# Nanobody design against a mycobacterial excisionase-family domain

The target was an excisionase-family DNA-binding domain from Mycobacteriaceae. The site combined a central stretch of helix and loop with the last helix and C-terminal tail.

Target sequence: MTVEANTLAAQIAALITAAQVATTPSPREPLVPTLFTVPEAAKHLRCAESTVWQLLRARELRSTRVGRRRFIPADAITEYLAGMSA

Starting nanobody: EVQLVESGGGLVQPGGSLRLSCAASGRTDSIGKLGWFRQAPGQEREFVALIAVILDTTDYSDSAKGRFTISRDNAKNTVYLQMNSLKPEDTGVYFCAAKGKGVDSPIYWGQGTQVTVSS

Co-folded model of the target and the binder:
């Protein structure tokens, strides 16, 4: 009796957890596109700010302008780190 | 406008070592990443190692970690792959690859050098 009740409760808990995962908004917080400043990109890449400027000058790292400021989109960093696809 | 020539392949016994070289020529200042790929017969070409020139970082496949080391000599425009503890499954043609600077730059490939690990 008690063993069966505990097993059923575990099964119900697993179903509730699965349903909660399925209804949880996907994913990522935040959903807003992330733009890094040069210092923030350097921190993310674990390199010097001058290295980020070298990457930008060499067009290794994509950037965008917002007003008069230059920013690095988060997906530009992901693209750079993806390396070489064959 | 980049040419790549590999050398250093050959026949080696299991547990042995080889050092591959790749000499780059042409517009070598346009290279952003250098790497090594390999292909066994009947298999897709697979990533082995890369080095990002400006960031000066390396990356390895799971099968290469701990056994292979990629390095670069700027003065000679040459990239190396030191392969230690070789196994028969490392057998294949090893290709040097270079990706130009810029997100849409092409990948240049060498002709490949054969590595055979067999007793």
């Amino acid at each position: 009796m008690t063993v069966e009740a505990n097993t059923l409760a575990a099964q119900i808990a697993a179903l509730i957890t699965a349903a909660q995962v399925a209804t949880t908004p996907s994913p990522r917080e935040p959903l807003v596109p992330t733009l890094f400043t040069v210092p923030e990109a350097a921190k993310h890449l674990r390199c010097a700010e001058s290295t980020v400027w070298q990457l930008l000058r060499a067009r290794e790292l994509r950037s965008t302008r917002v007003g008069r400021r230059r920013f690095i989109p988060a997906d530009a960093i992901t693209e750079y780190l993806a390396g070489m696809s064959a | 406008e980049v040419q790549l020539v590999e050398s250093g392949g050959g026949l080696v016994q299991p547990g042995g070592s080889l050092r591959l070289s790749c000499a780059a020529s042409g517009r070598t200042d346009s290279i952003g990443k250098l790497g090594w790929f390999r292909q066994a017969p009947g298999q897709e070409r697979e990533f082995v190692a890369l080095i990002a020139v400006i960031l000066d970082t390396t990356d390895y496949s799971d099968s290469a970690k701990g056994r292979f080391t990629i390095s670069r000599d700027n003065a000679k425009n040459t990239v190396y792959l030191q392969m230690n503890s070789l196994k028969p499954e490392d057998t294949g043609v090893y290709f040097c690859a270079a990706k130009g600077k810029g997100v849409d730059s092409p990948i240049y490939w060498g002709q490949g050098t054969q590595v055979t690990v067999s007793s």

Numbering runs sequentially along each chain, not by an antibody scheme. All structures and outcomes here were computed, and none was tested experimentally. Each mutant was built from and compared with the incumbent, the best design so far.

## 1. G32L/I54A/L55S/I107M

In the binder, Gly32 (CDR1) grazed target Glu60, Ile54 (CDR2) lay against target Gln54 and Leu55, Leu55 (CDR2) met target Cys47 and Tyr80, and Ile107 (CDR3) touched target Met84. The predicted verdict was much weaker binding. No reliable pose emerged, perhaps because shrinking both CDR2 side chains removed hydrophobic surface.

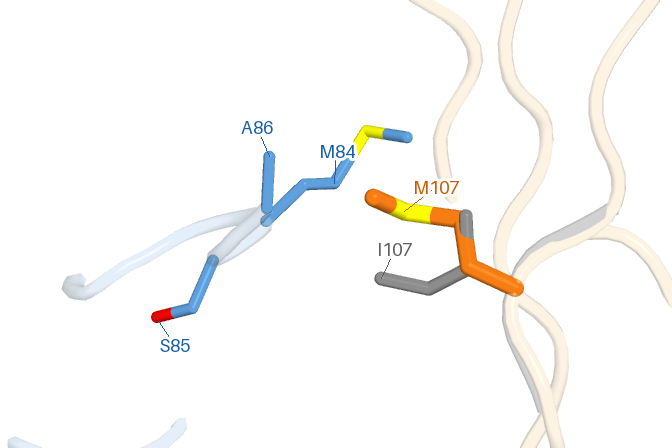
I107M overlaid on the earlier pose near target Met84, Ser85 and Ala86, with the old side chain gray, the new one orange and target residues blue. Throughout, dashed lines are the polar contacts of just the one model drawn; the text goes by what most predictions agree on, which may be fewer bonds.

## 2. L50H/K101I/G102K

Binder Leu50 (CDR2) rested on target Gly83. In CDR3, Lys101 contacted target Ala58 and Glu60, while Gly102 hydrogen-bonded backbone to backbone with target Arg59. The mutant was predicted to bind far less tightly than the incumbent. Its placement was uncertain; lysine may not adopt the backbone shape that glycine allowed.

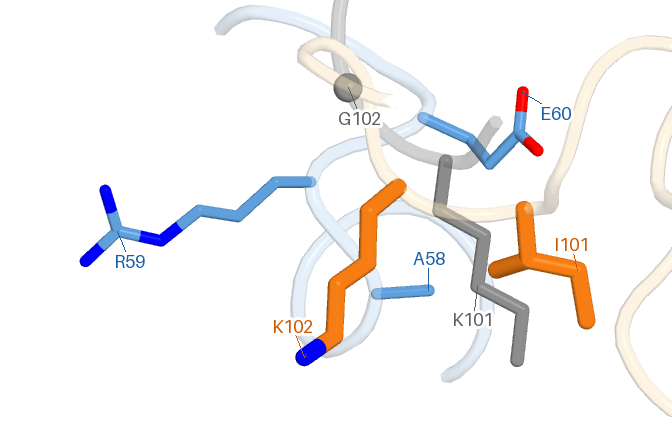
K101I and G102K beside target Ala58, Arg59 and Glu60.

## 3. G32Y/G35E/I54P

The CDR1 glycines 32 and 35 only brushed target Glu60 and Met84, respectively, while binder Ile54 met target Gln54 and Leu55. Modelling suggested much poorer binding, with no dependable pose. Larger residues could have crowded CDR1, or proline could have distorted CDR2.

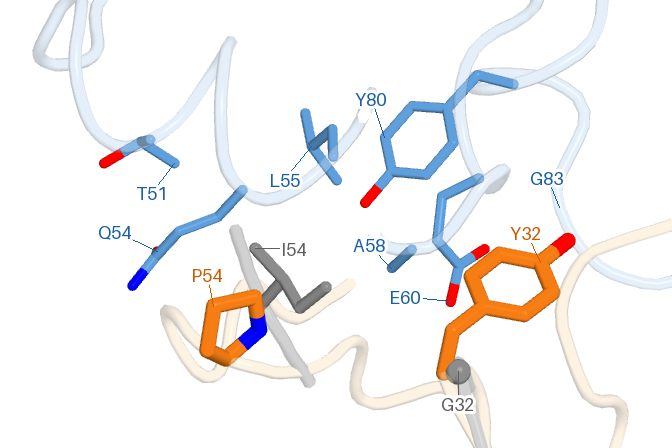
I54P and G32Y overlaid on the earlier pose near target Gln54, Leu55 and Glu60.

## 4. L50A/A98E

Binder Leu50 sat against target Gly83, and Ala98 (CDR3) skimmed target Met84. The predicted effect was to boost binding, and this mutant became the incumbent.

Ala50 touched both Gly83 and Met84, while Glu98 stayed marginal. Binder Lys33 gained a hydrogen bond to the target's Gly83 backbone, Ala52 reached target Tyr80, and the two chains' Leu55 residues met. Binder Lys99 lost Met84, and Gly102 lost its bond to target Arg59. The nanobody may have settled differently against the last helix, though neither swap could be credited alone.

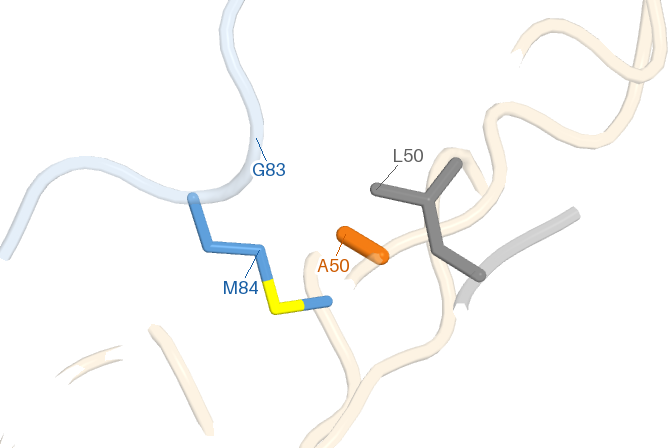
L50A beside target Gly83 and Met84.

## 5. E98D/G102A

Binder Glu98 scarcely reached target Met84, and the Gly102 backbone now hydrogen-bonded to target Glu60. In silico, affinity fell far below the incumbent's, and the pose was unresolved. Even a methyl group may have been too much at 102, although shortening the acid at 98 could also have mattered.

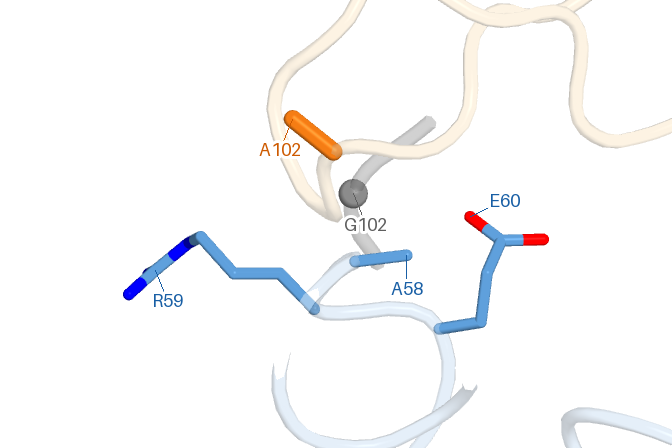
G102A overlaid on the earlier pose near target Ala58, Arg59 and Glu60.

## 6. A97P/G102A

Binder Ala97, at the base of CDR3, contacted target Met84, while Gly102 bonded to target Glu60. The computed verdict was much worse binding, without a trustworthy pose. Recurring with a different partner made G102A more suspect, but proline could itself have disrupted the strand entering CDR3.

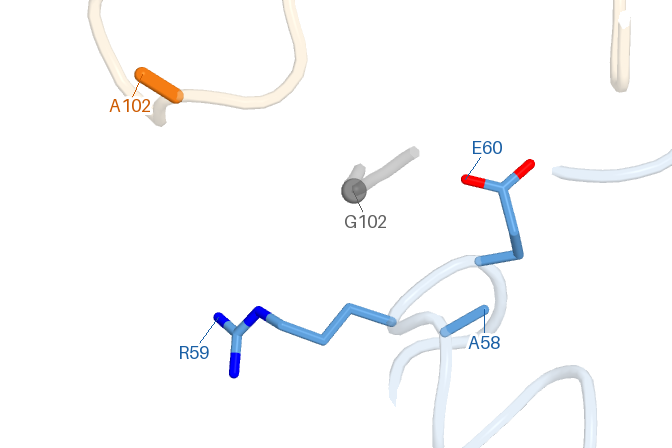
G102A superimposed on the earlier pose beside target Ala58, Arg59 and Glu60.

## 7. G32A/G35S/G100D/V103A

Binder Gly32 and Gly100 grazed target Glu60, and Gly35 grazed target Met84. Val103 (CDR3) shared a backbone hydrogen bond with target Arg59 and leaned on Arg62. The complex was predicted to be far weaker than the incumbent's, and its geometry was uncertain. Asp100 may have been repelled by Glu60, while Ala103 offered less surface to Arg62.

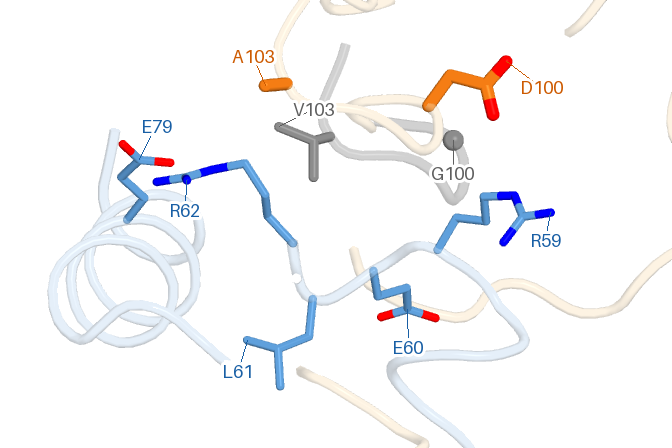
V103A and G100D near target Arg59, Glu60 and Arg62.

## 8. K33Y/G35M/A50Y/E98W

Binder Lys33 (CDR1) hydrogen-bonded to the backbone of target Glu79, Tyr80, Ala82 and Gly83, and lay along Tyr80 and Met84. Ala50 touched target Gly83 and Met84, and Gly35 and Glu98 brushed Met84. Modelling pointed to much poorer binding, with no settled pose. A lysine amine suits the exposed carbonyls at a helix end, so losing it while adding bulk around Met84 was probably costly.

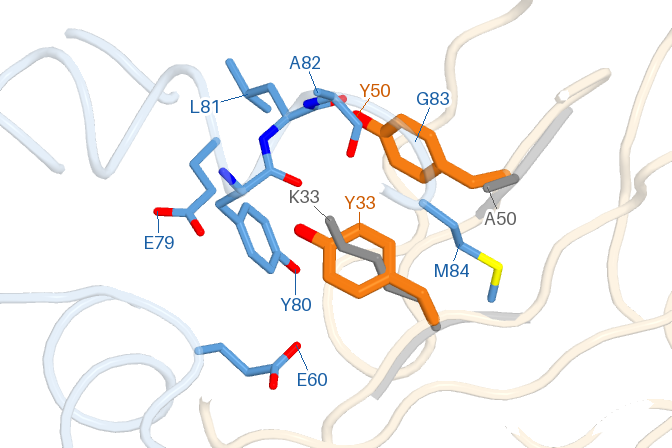
K33Y and A50Y overlaid on the earlier pose near target Tyr80, Gly83 and Met84.

## 9. L34V/A50S/L55F/I107Q

Binder Leu34 (CDR1) skimmed target Met84, Ile107 rested on it, and Ala50 met both it and Gly83. Binder Leu55 nestled among target Leu45, Cys47, Leu55 and Tyr80. These swaps sharply reduced predicted binding and left no credible pose. A rigid ring may have fitted that hydrophobic cluster poorly, though any swap could have contributed.

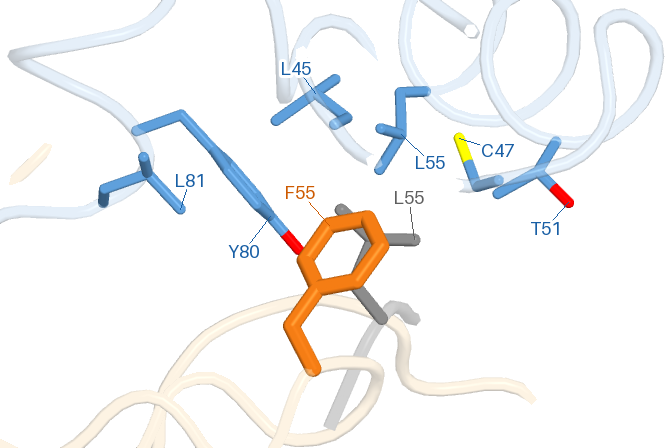
L55F among target Leu45, Cys47, Leu55 and Tyr80.

## 10. G35F/A50W/V103Y

Binder Gly35 lay just within reach of target Met84, Ala50 contacted target Gly83 and Met84, and Val103 engaged target Arg59 and Arg62. Computed affinity declined steeply relative to the incumbent. The binder could not be placed reliably, plausibly because aromatic rings overfilled spaces held by small residues.

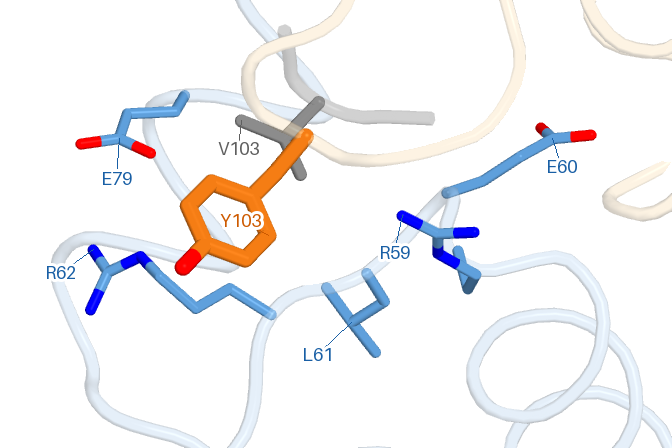
V103Y near target Arg59, Glu60 and Arg62.

## 11. A52F/V103T

Binder Ala52 (CDR2) touched target Tyr80, while Val103 bonded to the target's Arg59 backbone and leaned on Arg62. Predicted binding held about steady, and the incumbent stayed.

Phe52 reached target Leu81 as well as Tyr80. Thr103, similar in shape to valine, kept the backbone bond but contacted Glu60 instead of Arg62. Binder Lys33 lost its bond to target Gly83, Ala50 lost contact with that residue, and the two Leu55 residues parted. Gains and losses may have cancelled.

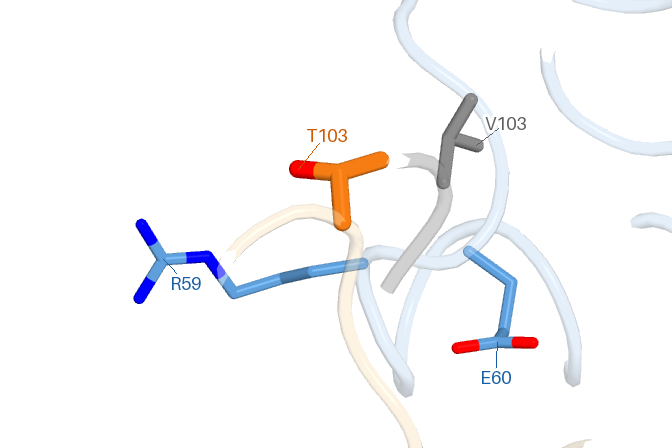
V103T beside target Arg59 and Glu60, with the old binder laid onto the new pose.

## 12. L55F/A97G/E98I/I107G

Binder Leu55 occupied the target's hydrophobic cluster around Cys47 and Tyr80. Ala97 and Ile107 contacted target Met84, which Glu98 only grazed. The mutant was expected to bind far less tightly than the incumbent, and no clear pose formed. Phe55 was again a suspect, but the new glycines also stripped side chains from around Met84.

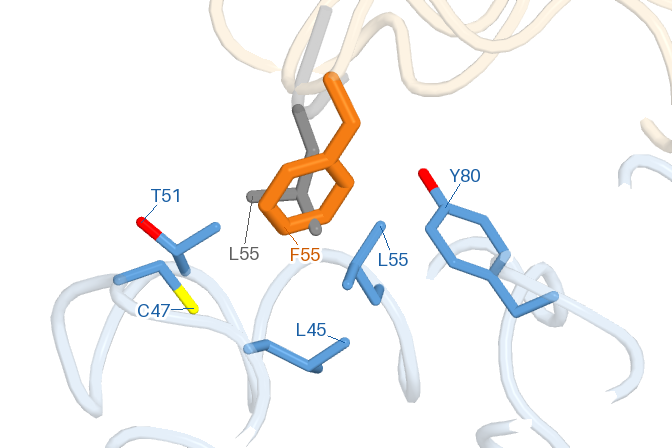
L55F near target Leu45, Cys47, Thr51, Leu55 and Tyr80.

## 13. A50L/A52F/K101F

Binder Ala50 touched target Gly83 and Met84, Ala52 touched target Tyr80, and Lys101 lay against target Ala58 and Glu60. Modelling suggested better binding, making this mutant the incumbent.

The restored Leu50 kept both contacts, Phe52 spanned Tyr80 and Leu81, and Phe101 covered Ala58 and Glu60. Binder Leu55 lost target Leu55 and Tyr80, and binder Thr57 lost Leu81. Broader nonpolar surfaces probably outweighed those losses. Since A52F had brought no net gain alongside V103T, its value may have depended on the accompanying swaps.

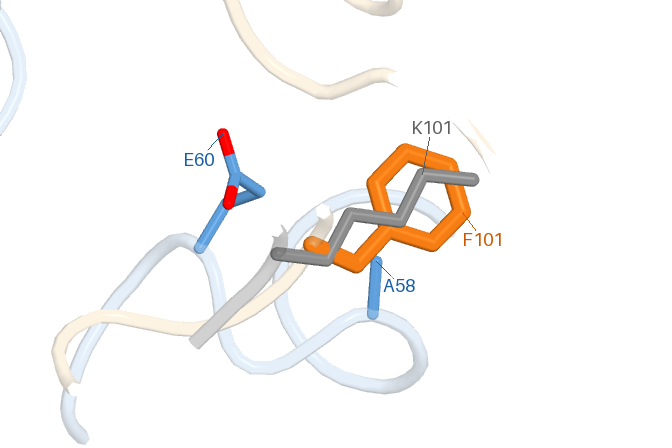
K101F beside target Ala58 and Glu60.

## 14. T57R/E98A/G100I/I107Q

Binder Thr57 (CDR2) had no lasting target contact, Glu98 brushed target Met84, Gly100 brushed target Glu60, and Ile107 rested on Met84. The swaps strengthened predicted binding, and all were carried forward.

Arg57 hydrogen-bonded to the backbone of target Leu45 and Arg46, despite the latter's nearby positive charge. Gln107 kept Met84 and bonded to the target's Ser85 backbone, while Ala98 and Ile100 remained peripheral. Framework Phe37 gained target Ser85 and Ala86, binder Leu55 regained Tyr80, and Ala97 lost its firm contact with Met84. Long polar side chains reaching exposed backbone plausibly helped, though no swap was isolated.

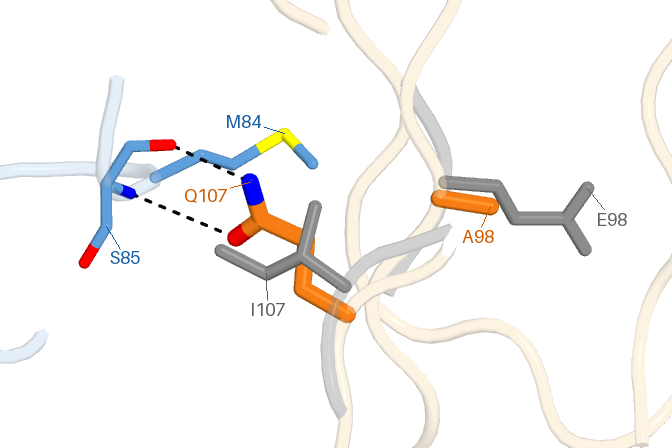
I107Q and E98A near target Met84 and Ser85.

## 15. I54T/G102E/V103D

Binder Ile54 met target Gln54 and Leu55. The Gly102 backbone bonded to target Ala58 and Glu60, while Val103 engaged target Arg59 and Arg62. In silico, affinity dropped far below the incumbent's.

Thr54 kept its contacts and added a hydrogen bond to Glu60, but Glu102 and Asp103 made no steady contact. Binder Lys33 and Phe52 stopped resting on target Gly83, and Arg57 lost its bond to target Leu45. Detachment of CDR3 was the likely cause, perhaps through altered backbone shape and repulsion from Glu60.

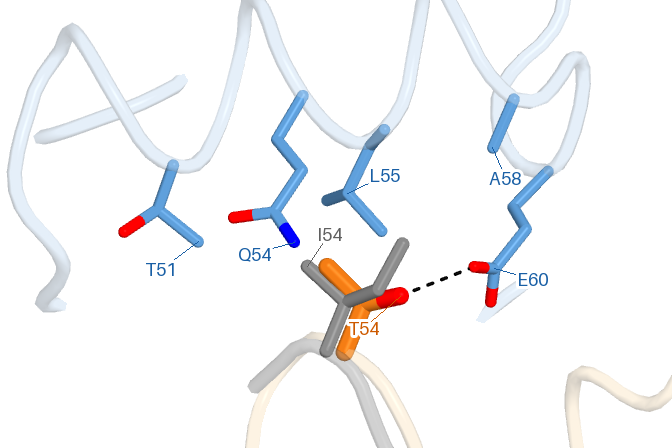
I54T near target Gln54, Leu55 and Glu60.

## 16. K33S/L55M/G102E

Binder Lys33 bonded to the backbone of target Tyr80 and Gly83 and also touched Met84. Binder Leu55 met target Cys47 and Tyr80, and Gly102 bonded to target Ala58 and Glu60. The predicted verdict was much weaker binding, with the pose undetermined. Serine was probably too short to replace lysine, and Glu102 may again have disturbed CDR3.

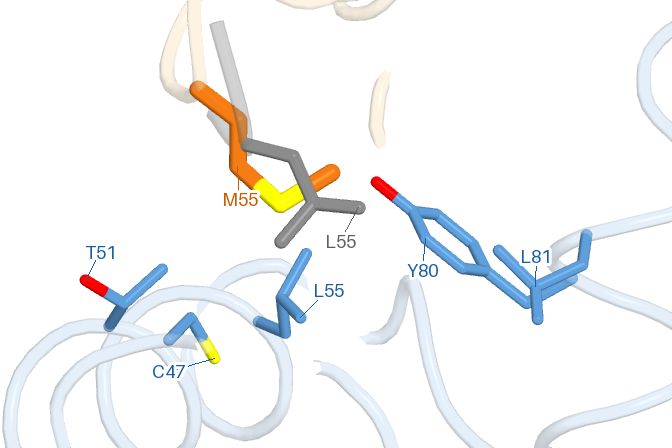
L55M overlaid on the earlier pose near target Cys47, Leu55 and Tyr80.

## 17. G35I/I54V/L55Y/A97G

Binder Gly35 and Ala97 skimmed target Met84, Ile54 contacted target Gln54 and Leu55, and binder Leu55 contacted target Cys47 and Tyr80. The modelled complex was far weaker than the incumbent's and lacked a reliable pose. Added bulk at 35 or 55 may have prevented a close fit.

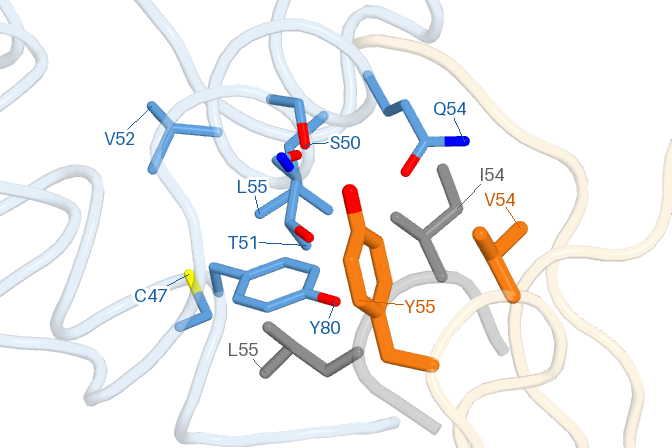
L55Y and I54V overlaid on the earlier pose near target Cys47, Gln54, Leu55 and Tyr80.

## What the target wants

The best design was mutant 14, which differed from the start by A52F/T57R/G100I/K101F/I107Q. It was predicted to bind far better than the start, with a confidently modelled interface.

Final nanobody: EVQLVESGGGLVQPGGSLRLSCAASGRTDSIGKLGWFRQAPGQEREFVALIFVILDRTDYSDSAKGRFTISRDNAKNTVYLQMNSLKPEDTGVYFCAAKIFGVDSPQYWGQGTQVTVSS

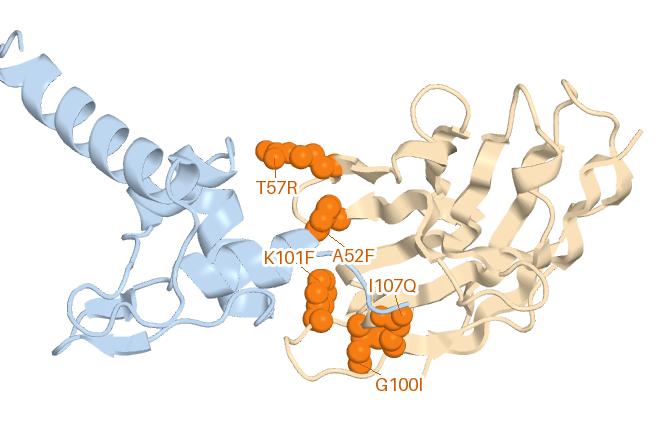
The final complex, with the target pale blue, the binder pale orange and side chains that differ from the start as orange spheres.

The predictions favored nonpolar cover for the target's last helix and tail, from binder Phe37, Leu50 and Phe52, with alanine also workable at 50. They favored aliphatic Ile54 against target Gln54 and Leu55, binder Leu55 against Cys47 and Tyr80, and Phe101 over Ala58 and Glu60.

They also favored hydrogen bonds to the target's backbone: Lys33 to Tyr80 and Gly83, Arg57 to Leu45 and Arg46, and Gln107 to Ser85. Along target Ala58 to Arg62, the preferred CDR3 kept Gly102 followed by valine, or possibly threonine.

Every mutant replacing binder Gly32, Lys33, Gly35, Ile54, Leu55, Ala97 or Gly102 fared far worse, although always with other swaps present, so individual blame remained uncertain. The predictions favored keeping those residues and avoiding aromatic rings at 50 and acids in the CDR3 tip near target Glu60.